A methionine, surrounded by charged side chains and loops containing cysteine, marked the center of the binding site on this target, an Smr domain-containing protein. Its partner was an 82-residue helical minibinder. All structures and outcomes here were computed, and none of the effects on binding has been tested by experiment.

Target sequence: MASKPRFIMCTCTGECPGFKNVNFWKLLNFVRNELDVEYAVIHPQLCVDDGERFLEDLLRPEVKLVIGACDPRMQKKMLRDAFEKKGIAFEDAVVALDLRNMTTEEAMAKVKEAMDGTRNE

Starting binder: DKEIERKLYELEQDALNAKSADDKAINGMEYGKYISKHGSKESARRLEEVLKIIAEKNPEKSNNYYQFRHFVSQVLRKFGLQ

In silico complex, binder last:
Amino acid sequence: MASKPRFIMCTCTGECPGFKNVNFWKLLNFVRNELDVEYAVIHPQLCVDDGERFLEDLLRPEVKLVIGACDPRMQKKMLRDAFEKKGIAFEDAVVALDLRNMTTEEAMAKVKEAMDGTRNE
Amino acid sequence: DKEIERKLYELEQDALNAKSADDKAINGMEYGKYISKHGSKESARRLEEVLKIIAEKNPEKSNNYYQFRHFVSQVLRKFGLQ
Repeated sequence: MASKPRFIMCTCTGECPGFKNVNFWKLLNFVRNELDVEYAVIHPQLCVDDGERFLEDLLRPEVKLVIGACDPRMQKKMLRDAFEKKGIAFEDAVVALDLRNMTTEEAMAKVKEAMDGTRNE
Repeated sequence: DKEIERKLYELEQDALNAKSADDKAINGMEYGKYISKHGSKESARRLEEVLKIIAEKNPEKSNNYYQFRHFVSQVLRKFGLQ
């Protein structure tokens, strides 16, 4: 049974130039306060050792994620090992969003669209 | 290690031979991740050379390229090259 999605903003260490116009804290507070999510978190880099351990602790069949980060194809490839280790298909668990080259308001709108599409009441 | 060297070669070729600049960067990220986990100082030097080749072949730089470049810098730092 699907539960409320969880939002993860992966900031790519904060140094990716594509996020220069996104206020991560405003985005996070919008999502956690205004959207129907289980929770919202920021993680600096999901694709390296500690990010992979975080995903391994988190992933179960009922967990659904909306990940705001880089190119969705890059997300899939870079996170593959953690998902394979848990026996969970990335496509079944994740709505991957590219939030680069957006303003904070555009990013908020994109996350809202994704949450509306994945909401299970 | 024979399996590591085979995989390093495959990932290098995947990055260099990808059809688009974005796909080169995406595959380059996967190559860099494998080097971070299983590679050596020599592998990291090769990763930097692959970044330079991709940059030279693709003069217009996208967000995927800059993300790859940033990741390469992290790998080089891990191996004491930066």

That methionine was the target's Met74. The binder's second helix lay along it and the neighboring Arg73, Lys77 and Met78. The fourth helix reached it too, and extended to the target's loops around Cys12, Pro17 and Arg100. Each round made one or more mutations in the best design so far.

## Round 1: Position 63

With Asn63 to Leu, the binder was predicted to grip the target better. On the fourth helix, the asparagine had rested against the target's Arg100 and hydrogen-bonded to Asn101. Leucine gave up that bond, kept Arg100, and reached the target's Pro17 and Gly18. A proline ring and the stem of an arginine both offer nonpolar surface, which plausibly suited leucine. The mutation was carried forward.

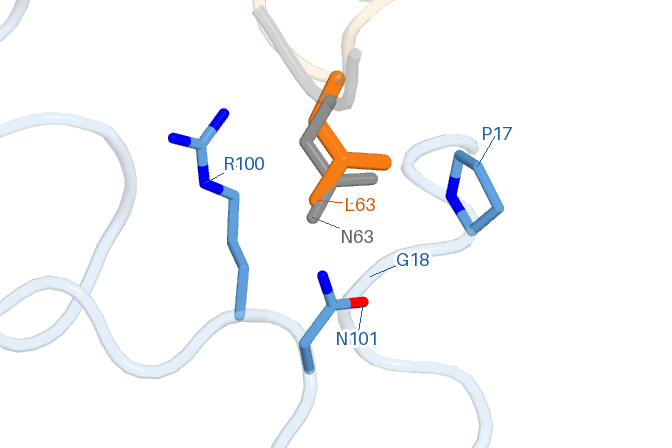
Asn63 to Leu near the target's Pro17, Gly18, Arg100 and Asn101, with the old side chain gray, the new one orange and target residues blue. In every panel, a dashed line is a polar contact in that particular model; the text goes by what most predictions agree on, which may be fewer bonds.

## Round 2: Positions 29, 63 and 70

Together, Met29 to Val, Leu63 to Tyr and His70 to Tyr were likely to be highly detrimental to binding. Val29 still met the target's Met74 and Met78, and Tyr63 added Asn101 to leucine's partners. Tyr70 lay against the target's Thr13 and Glu15 but lacked histidine's hydrogen bond to Thr13. The binder's Phe71 also lost touch with the target's Met78. No single mutation could be blamed, and all were dropped.

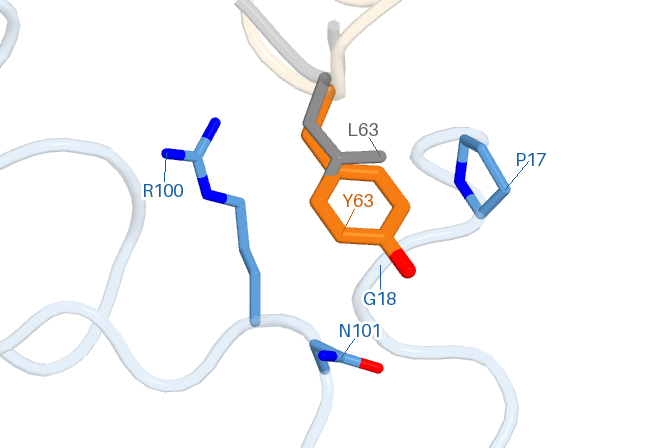
Leu63 to Tyr beside the target's Pro17, Gly18, Arg100 and Asn101.

## Round 3: Position 64

For Asn64 to Asp, the computed verdict was that binding worsened. The asparagine, on the fourth helix, had hydrogen-bonded to both Asp71 and Arg100 of the target. Aspartate formed a salt bridge with Arg100 but brought a negative charge close to Asp71. An amide can donate and accept hydrogen bonds, whereas a carboxylate only accepts, so it probably fitted this mixed pair less well. Asn64 stayed.

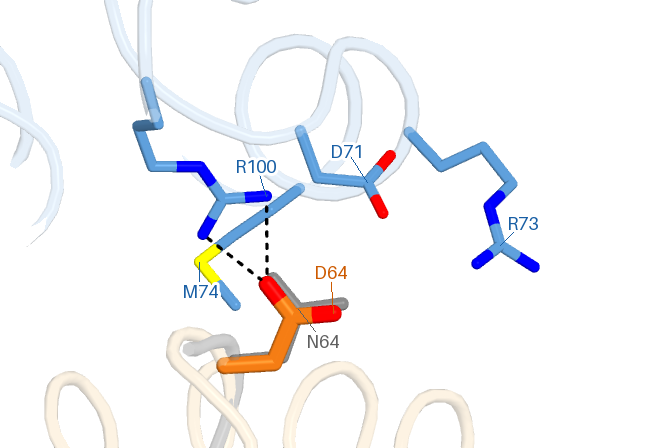
Asn64 to Asp among the target's Asp71, Arg73, Met74 and Arg100.

## Round 4: Positions 22 and 63

With Asp22 to Met and Leu63 to Ile, the modeled grip was far worse. Position 22, on the second helix, only grazed the target, at Arg73 before and Asp71 afterward. Ile63 kept the target's Pro17 and Arg100 but traded Gly18 for Cys16. Isoleucine branches closer to the backbone than leucine and may have sat differently, though these modest contact changes did not explain so large a loss. Neither mutation was kept.

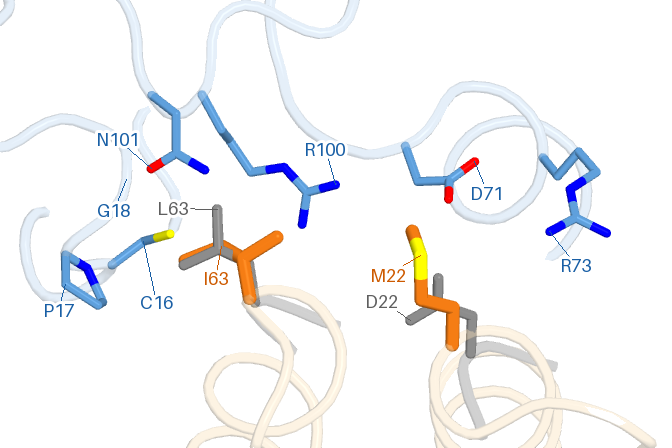
Leu63 to Ile and Asp22 to Met, with target residues including Cys16, Pro17, Asp71, Arg73 and Arg100.

## Round 5: Positions 26, 30 and 63

The combination of Ile26 to Met, Glu30 to Leu and Leu63 to Asp was likely neutral for binding. Met26 kept isoleucine's contacts with the target's Arg73, Met74 and Lys77 and added Asp71. Leu30 replaced a salt bridge to the target's Lys77 with simple packing. Asp63 left the target's Pro17 and Gly18, instead hydrogen-bonding to Asn101 and, through backbone, to Arg100. Gains and losses may have canceled, and the best design so far stood.

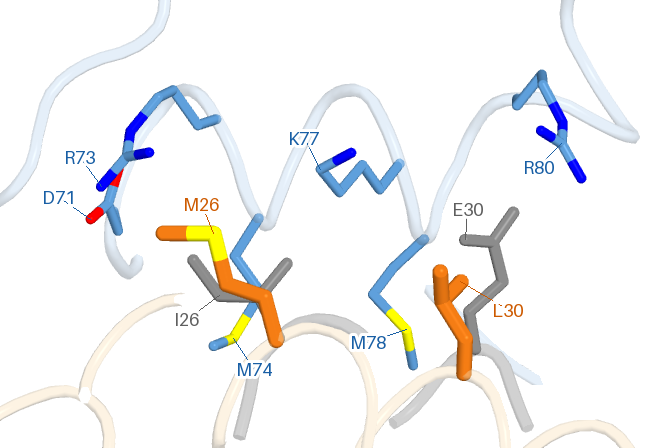
Ile26 to Met and Glu30 to Leu near the target's Asp71, Arg73, Met74, Lys77, Met78 and Arg80.

## Round 6: Position 71

Predicted binding worsened with Phe71 to Ile. From the fourth helix, the phenyl ring had pressed against the target's Val48 and Met78. The smaller isoleucine merely brushed the target's Gln45, Cys47 and Val48, and the binder's Lys33 lost its hydrogen bond to the backbone of the target's Cys47. In this setting, isoleucine apparently fell short of the nonpolar patch, and Phe71 was retained.

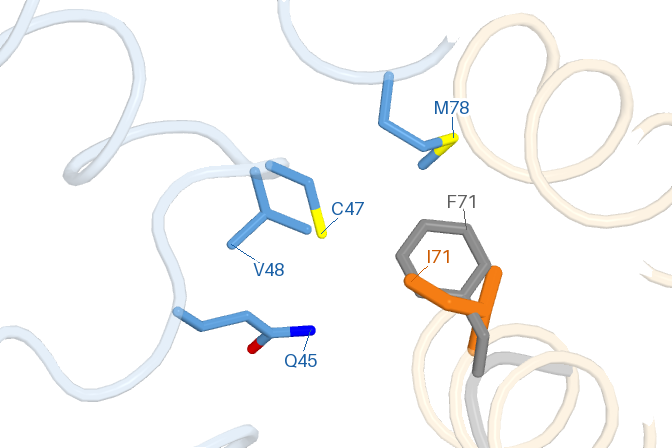
Phe71 to Ile facing the target's Gln45, Cys47, Val48 and Met78.

## Round 7: Positions 23 and 27

With Asp23 to Asn and Asn27 to Phe, the binder was expected to hold the target about as well as before. On the second helix, position 23 exchanged a salt bridge to the target's Arg73 for a hydrogen bond. Position 27 lost its hydrogen bond to the target's Lys77, and the ring found no lasting partner. Those polar links seemed to contribute little, perhaps because water competed for them. The pair was set aside.

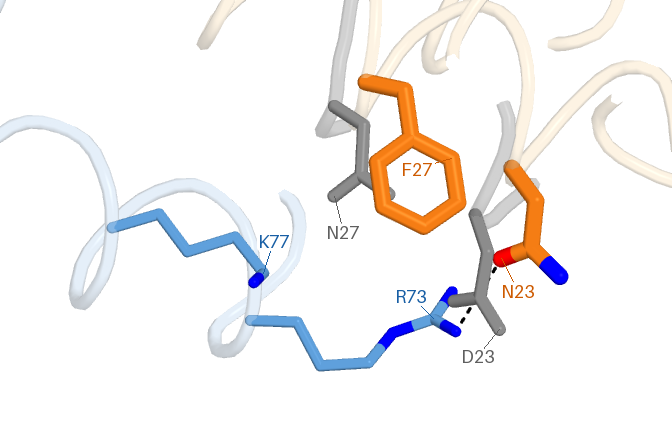
Asp23 to Asn and Asn27 to Phe opposite the target's Arg73 and Lys77.

## Round 8: Positions 26 and 33

Ile26 to Asn with Lys33 to Phe was likely to be very damaging to binding. Isoleucine had covered the target's Arg73, Met74 and Lys77, but asparagine touched only Met74. Lysine had made a salt bridge to the target's Glu52, bonded to the backbones of Cys47 and Met78, and leaned on Met78, while phenylalanine kept only that last contact. The binder's Leu63 also slipped off the target's Pro17 and Gly18. Lost nonpolar cover at 26, an awkward ring at 33, or both could have been responsible. Both mutations were discarded.

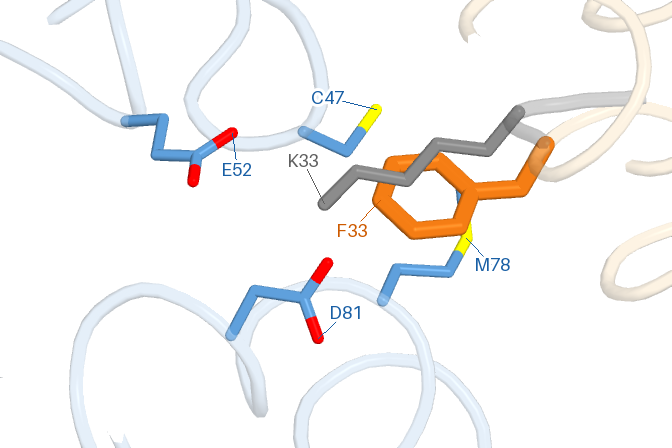
Lys33 to Phe near the target's Cys47, Glu52, Met78 and Asp81.

## Round 9: Positions 63 and 74

For Leu63 to Phe with Gln74 to Thr, the modeled verdict was much weaker binding. Phe63 touched the same target residues as leucine, plus Asn101. Thr74, farther along the fourth helix, preserved a hydrogen bond to the target's Gln45 and added contact with Val48. Elsewhere, the binder's Lys33 abandoned the target's Cys47 and Glu52 for Asp81. The contacts offered no clear explanation, and the pair was dropped.

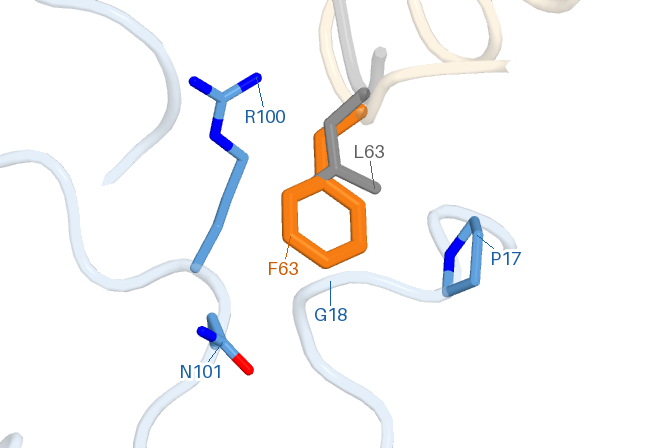
Leu63 to Phe beside the target's Pro17, Gly18, Arg100 and Asn101.

## Round 10: Position 33

With Lys33 to Leu, the predicted grip was about the same. Leucine gave up the salt bridge to the target's Glu52 and the backbone hydrogen bonds, keeping only contact with Met78. Lysine's polar links therefore looked dispensable, suggesting that their loss alone did not account for round 8. Lys33 remained in place.

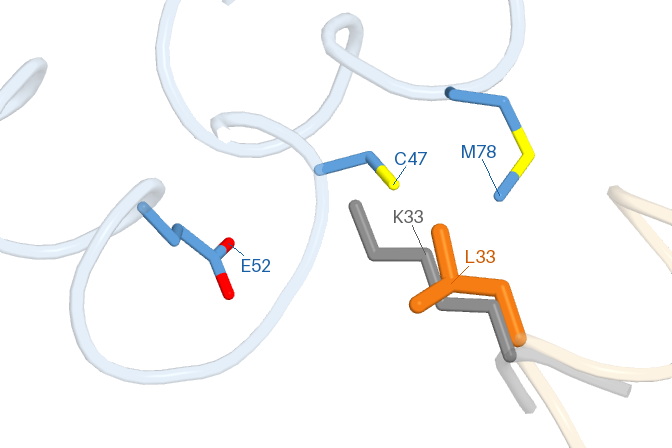
Lys33 to Leu with the target's Cys47, Glu52 and Met78.

## Round 11: Positions 63 and 64

Leu63 to Val with Asn64 to Val was likely to be severely detrimental to binding. The original pair had engaged the target's Pro17, Gly18, Asp71, Met74 and Arg100. The mutant could not be placed reliably on the target, so its contacts were unknown. Valine is short, has no side-chain hydrogen bonds and favors helices less than leucine, any of which might have mattered. Neither mutation went forward.

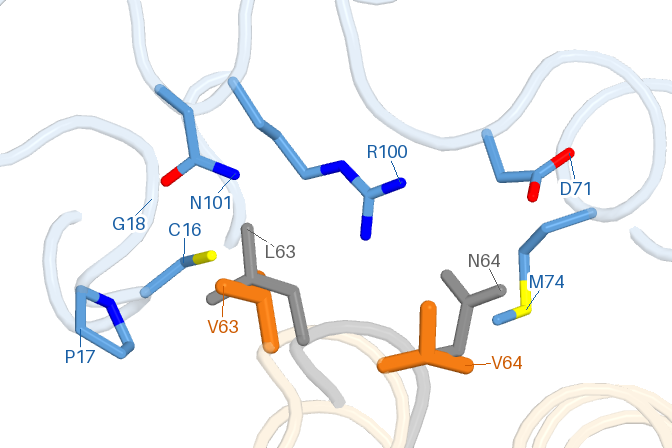
Leu63 to Val and Asn64 to Val, with target residues including Pro17, Gly18, Asp71, Met74 and Arg100.

## Round 12: Positions 64 and 66

With Asn64 to Asp and Tyr66 to Trp, computed binding improved. Tyr66, on the fourth helix, had no persistent contact in the best design so far, but tryptophan spread across the target's Glu15, Cys16 and Pro17. Asp64 again paired with the target's Arg100 while sitting near the like charge of Asp71. Because Asp64 alone had been unfavorable in round 3, the gain pointed to tryptophan, whose broad ring presumably covered the loop better. Both mutations were carried forward.

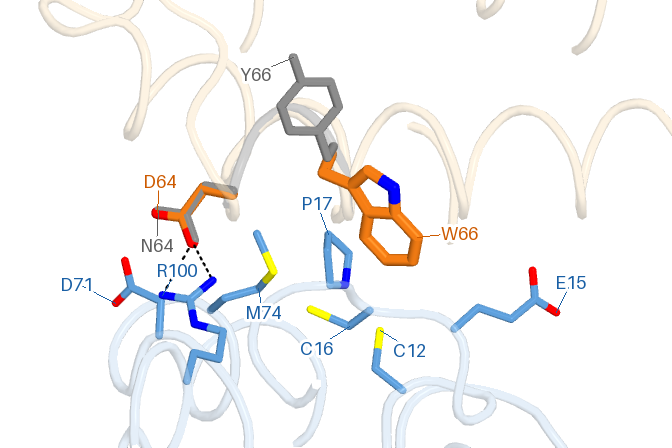
Asn64 to Asp and Tyr66 to Trp near the target's Cys12, Glu15, Cys16, Pro17, Asp71, Met74 and Arg100.

## Round 13: Positions 5, 29 and 71

With Glu5 to Arg, Met29 to Ala and Phe71 to Ile, the binder was predicted to grip better. Position 5, on the first helix, had no stable target contact either way. Ala29 still touched the target's Met74 and Met78, and Ile71 met Met78, though not Val48. Salt bridges appeared from the binder's Asp22 and Lys37 to the target's Arg73 and Asp81, respectively, and the binder's Trp66 reached the target's Cys12.

Ile71 had been unfavorable in round 6, so context may have mattered. Smaller side chains at 29 and 71 might together have let the helices settle differently, but no variant isolated the cause. All three mutations were kept.

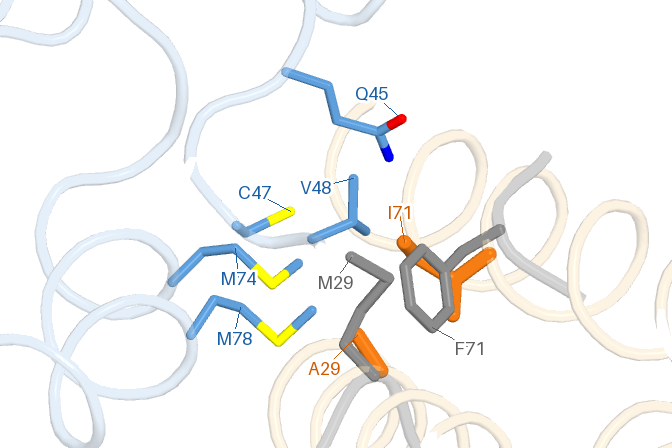
Phe71 to Ile and Met29 to Ala near the target's Gln45, Cys47, Val48, Met74 and Met78.

## Round 14: Positions 64, 70 and 74

Asp64 to Glu, His70 to Tyr and Gln74 to Phe together were likely to harm binding greatly. Glu64 kept the salt bridge to the target's Arg100 and the proximity to Asp71, but lost the bridge aspartate had by then formed with Arg73. Tyr70 touched more of the target's loop, trading the hydrogen bond to Thr13 for one to Glu15's backbone. Phe74 gave up the bond to the target's Gln45 and lay against Val48 and Asp49. The second helix also lost links to the target's Arg73 and Lys77, hinting that the added bulk shifted the binder. The set was rejected.

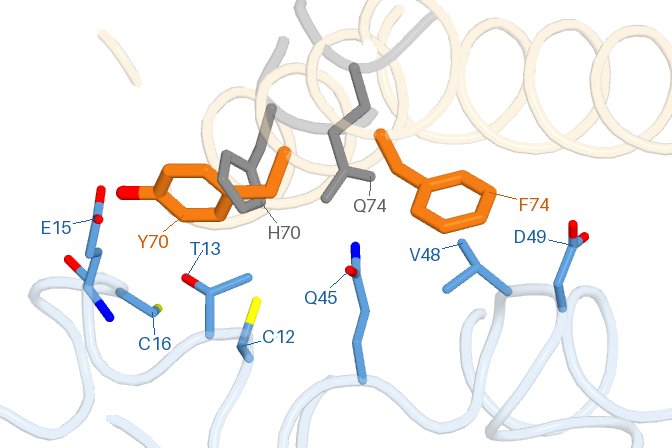
His70 to Tyr and Gln74 to Phe near the target's Cys12, Thr13, Glu15, Cys16, Gln45, Val48 and Asp49.

## Round 15: Positions 27 and 30

For Asn27 to Leu with Glu30 to Met, predicted binding held steady. Leu27 lost the hydrogen bond to the target's Lys77 and made no regular contact. Met30 replaced salt bridges to the target's Lys77 and Arg80 with packing against Lys77 and Met78. Nonpolar contact may have offset the lost charge pairing. The mutations were not adopted.

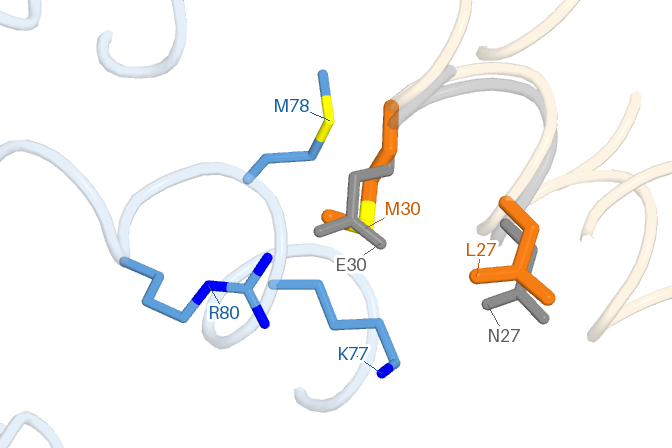
Glu30 to Met and Asn27 to Leu beside the target's Lys77, Met78 and Arg80.

## Round 16: Position 37

With Lys37 to Gln, the modeled grip was essentially unchanged. The lysine, on the second helix, had formed salt bridges with the target's Glu52 and Asp81, whereas glutamine only hydrogen-bonded to Glu52. The binder's Lys33 also lost its bond to the backbone of the target's Cys47. A positive charge seemed optional at 37, and the best design so far stood.

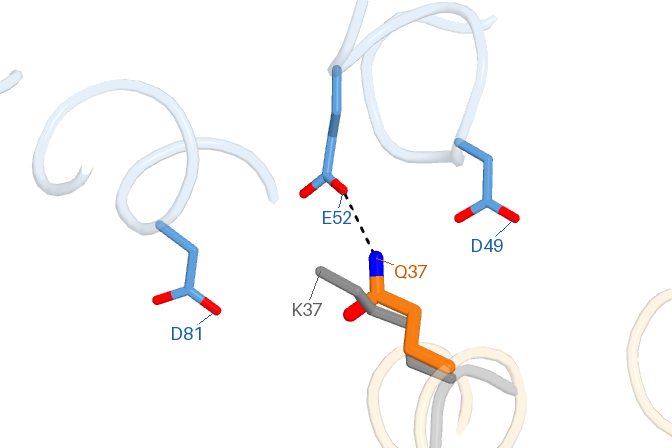
Lys37 to Gln near the target's Asp49, Glu52 and Asp81.

## What the predictions favored

The best design overall came from round 13 and carried Glu5 to Arg, Met29 to Ala, Asn63 to Leu, Asn64 to Asp, Tyr66 to Trp and Phe71 to Ile. It was predicted to bind far better than the starting design, with a confidently modeled interface.

Final binder: DKEIRRKLYELEQDALNAKSADDKAINGAEYGKYISKHGSKESARRLEEVLKIIAEKNPEKSLDYWQFRHIVSQVLRKFGLQ

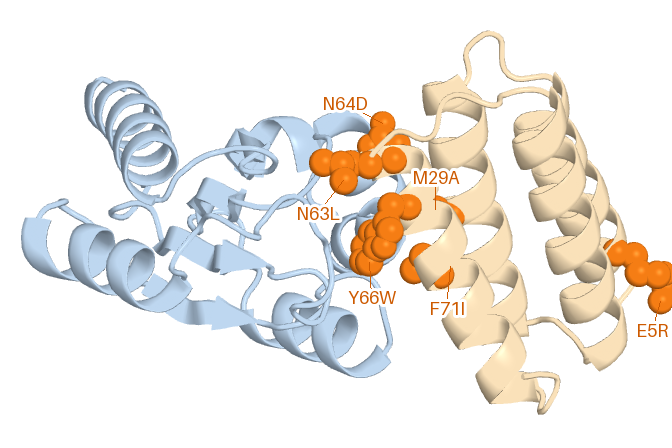
The whole final complex, with the target pale blue, the binder pale orange and side chains that differ from the start as orange spheres.

The predictions favored nonpolar cover of the target's loop around Pro17, supplied by the binder's Leu63 and Trp66. They also favored designs that kept the target's Met74 and Met78 covered, finally by the binder's Ile26, Ala29, Gln67 and Ile71. Position 71 needed judging with its neighbors, since isoleucine alone fared worse than phenylalanine. Binder position 64 faced both an acid and a base, and asparagine beat aspartate in the only direct comparison.

The binder's polar residues at 23, 27, 30, 33 and 37 tolerated replacement in the variants that held steady, so their salt bridges and hydrogen bonds looked secondary. The predictions argued against aromatic or beta-branched residues at 63, tyrosine at 70, asparagine at 26 and replacing the binder's Gln74, although each was tried only alongside other mutations. Overall, they favored well-fitted nonpolar side chains against the target's proline loop and methionines, with more freedom among the surrounding charges.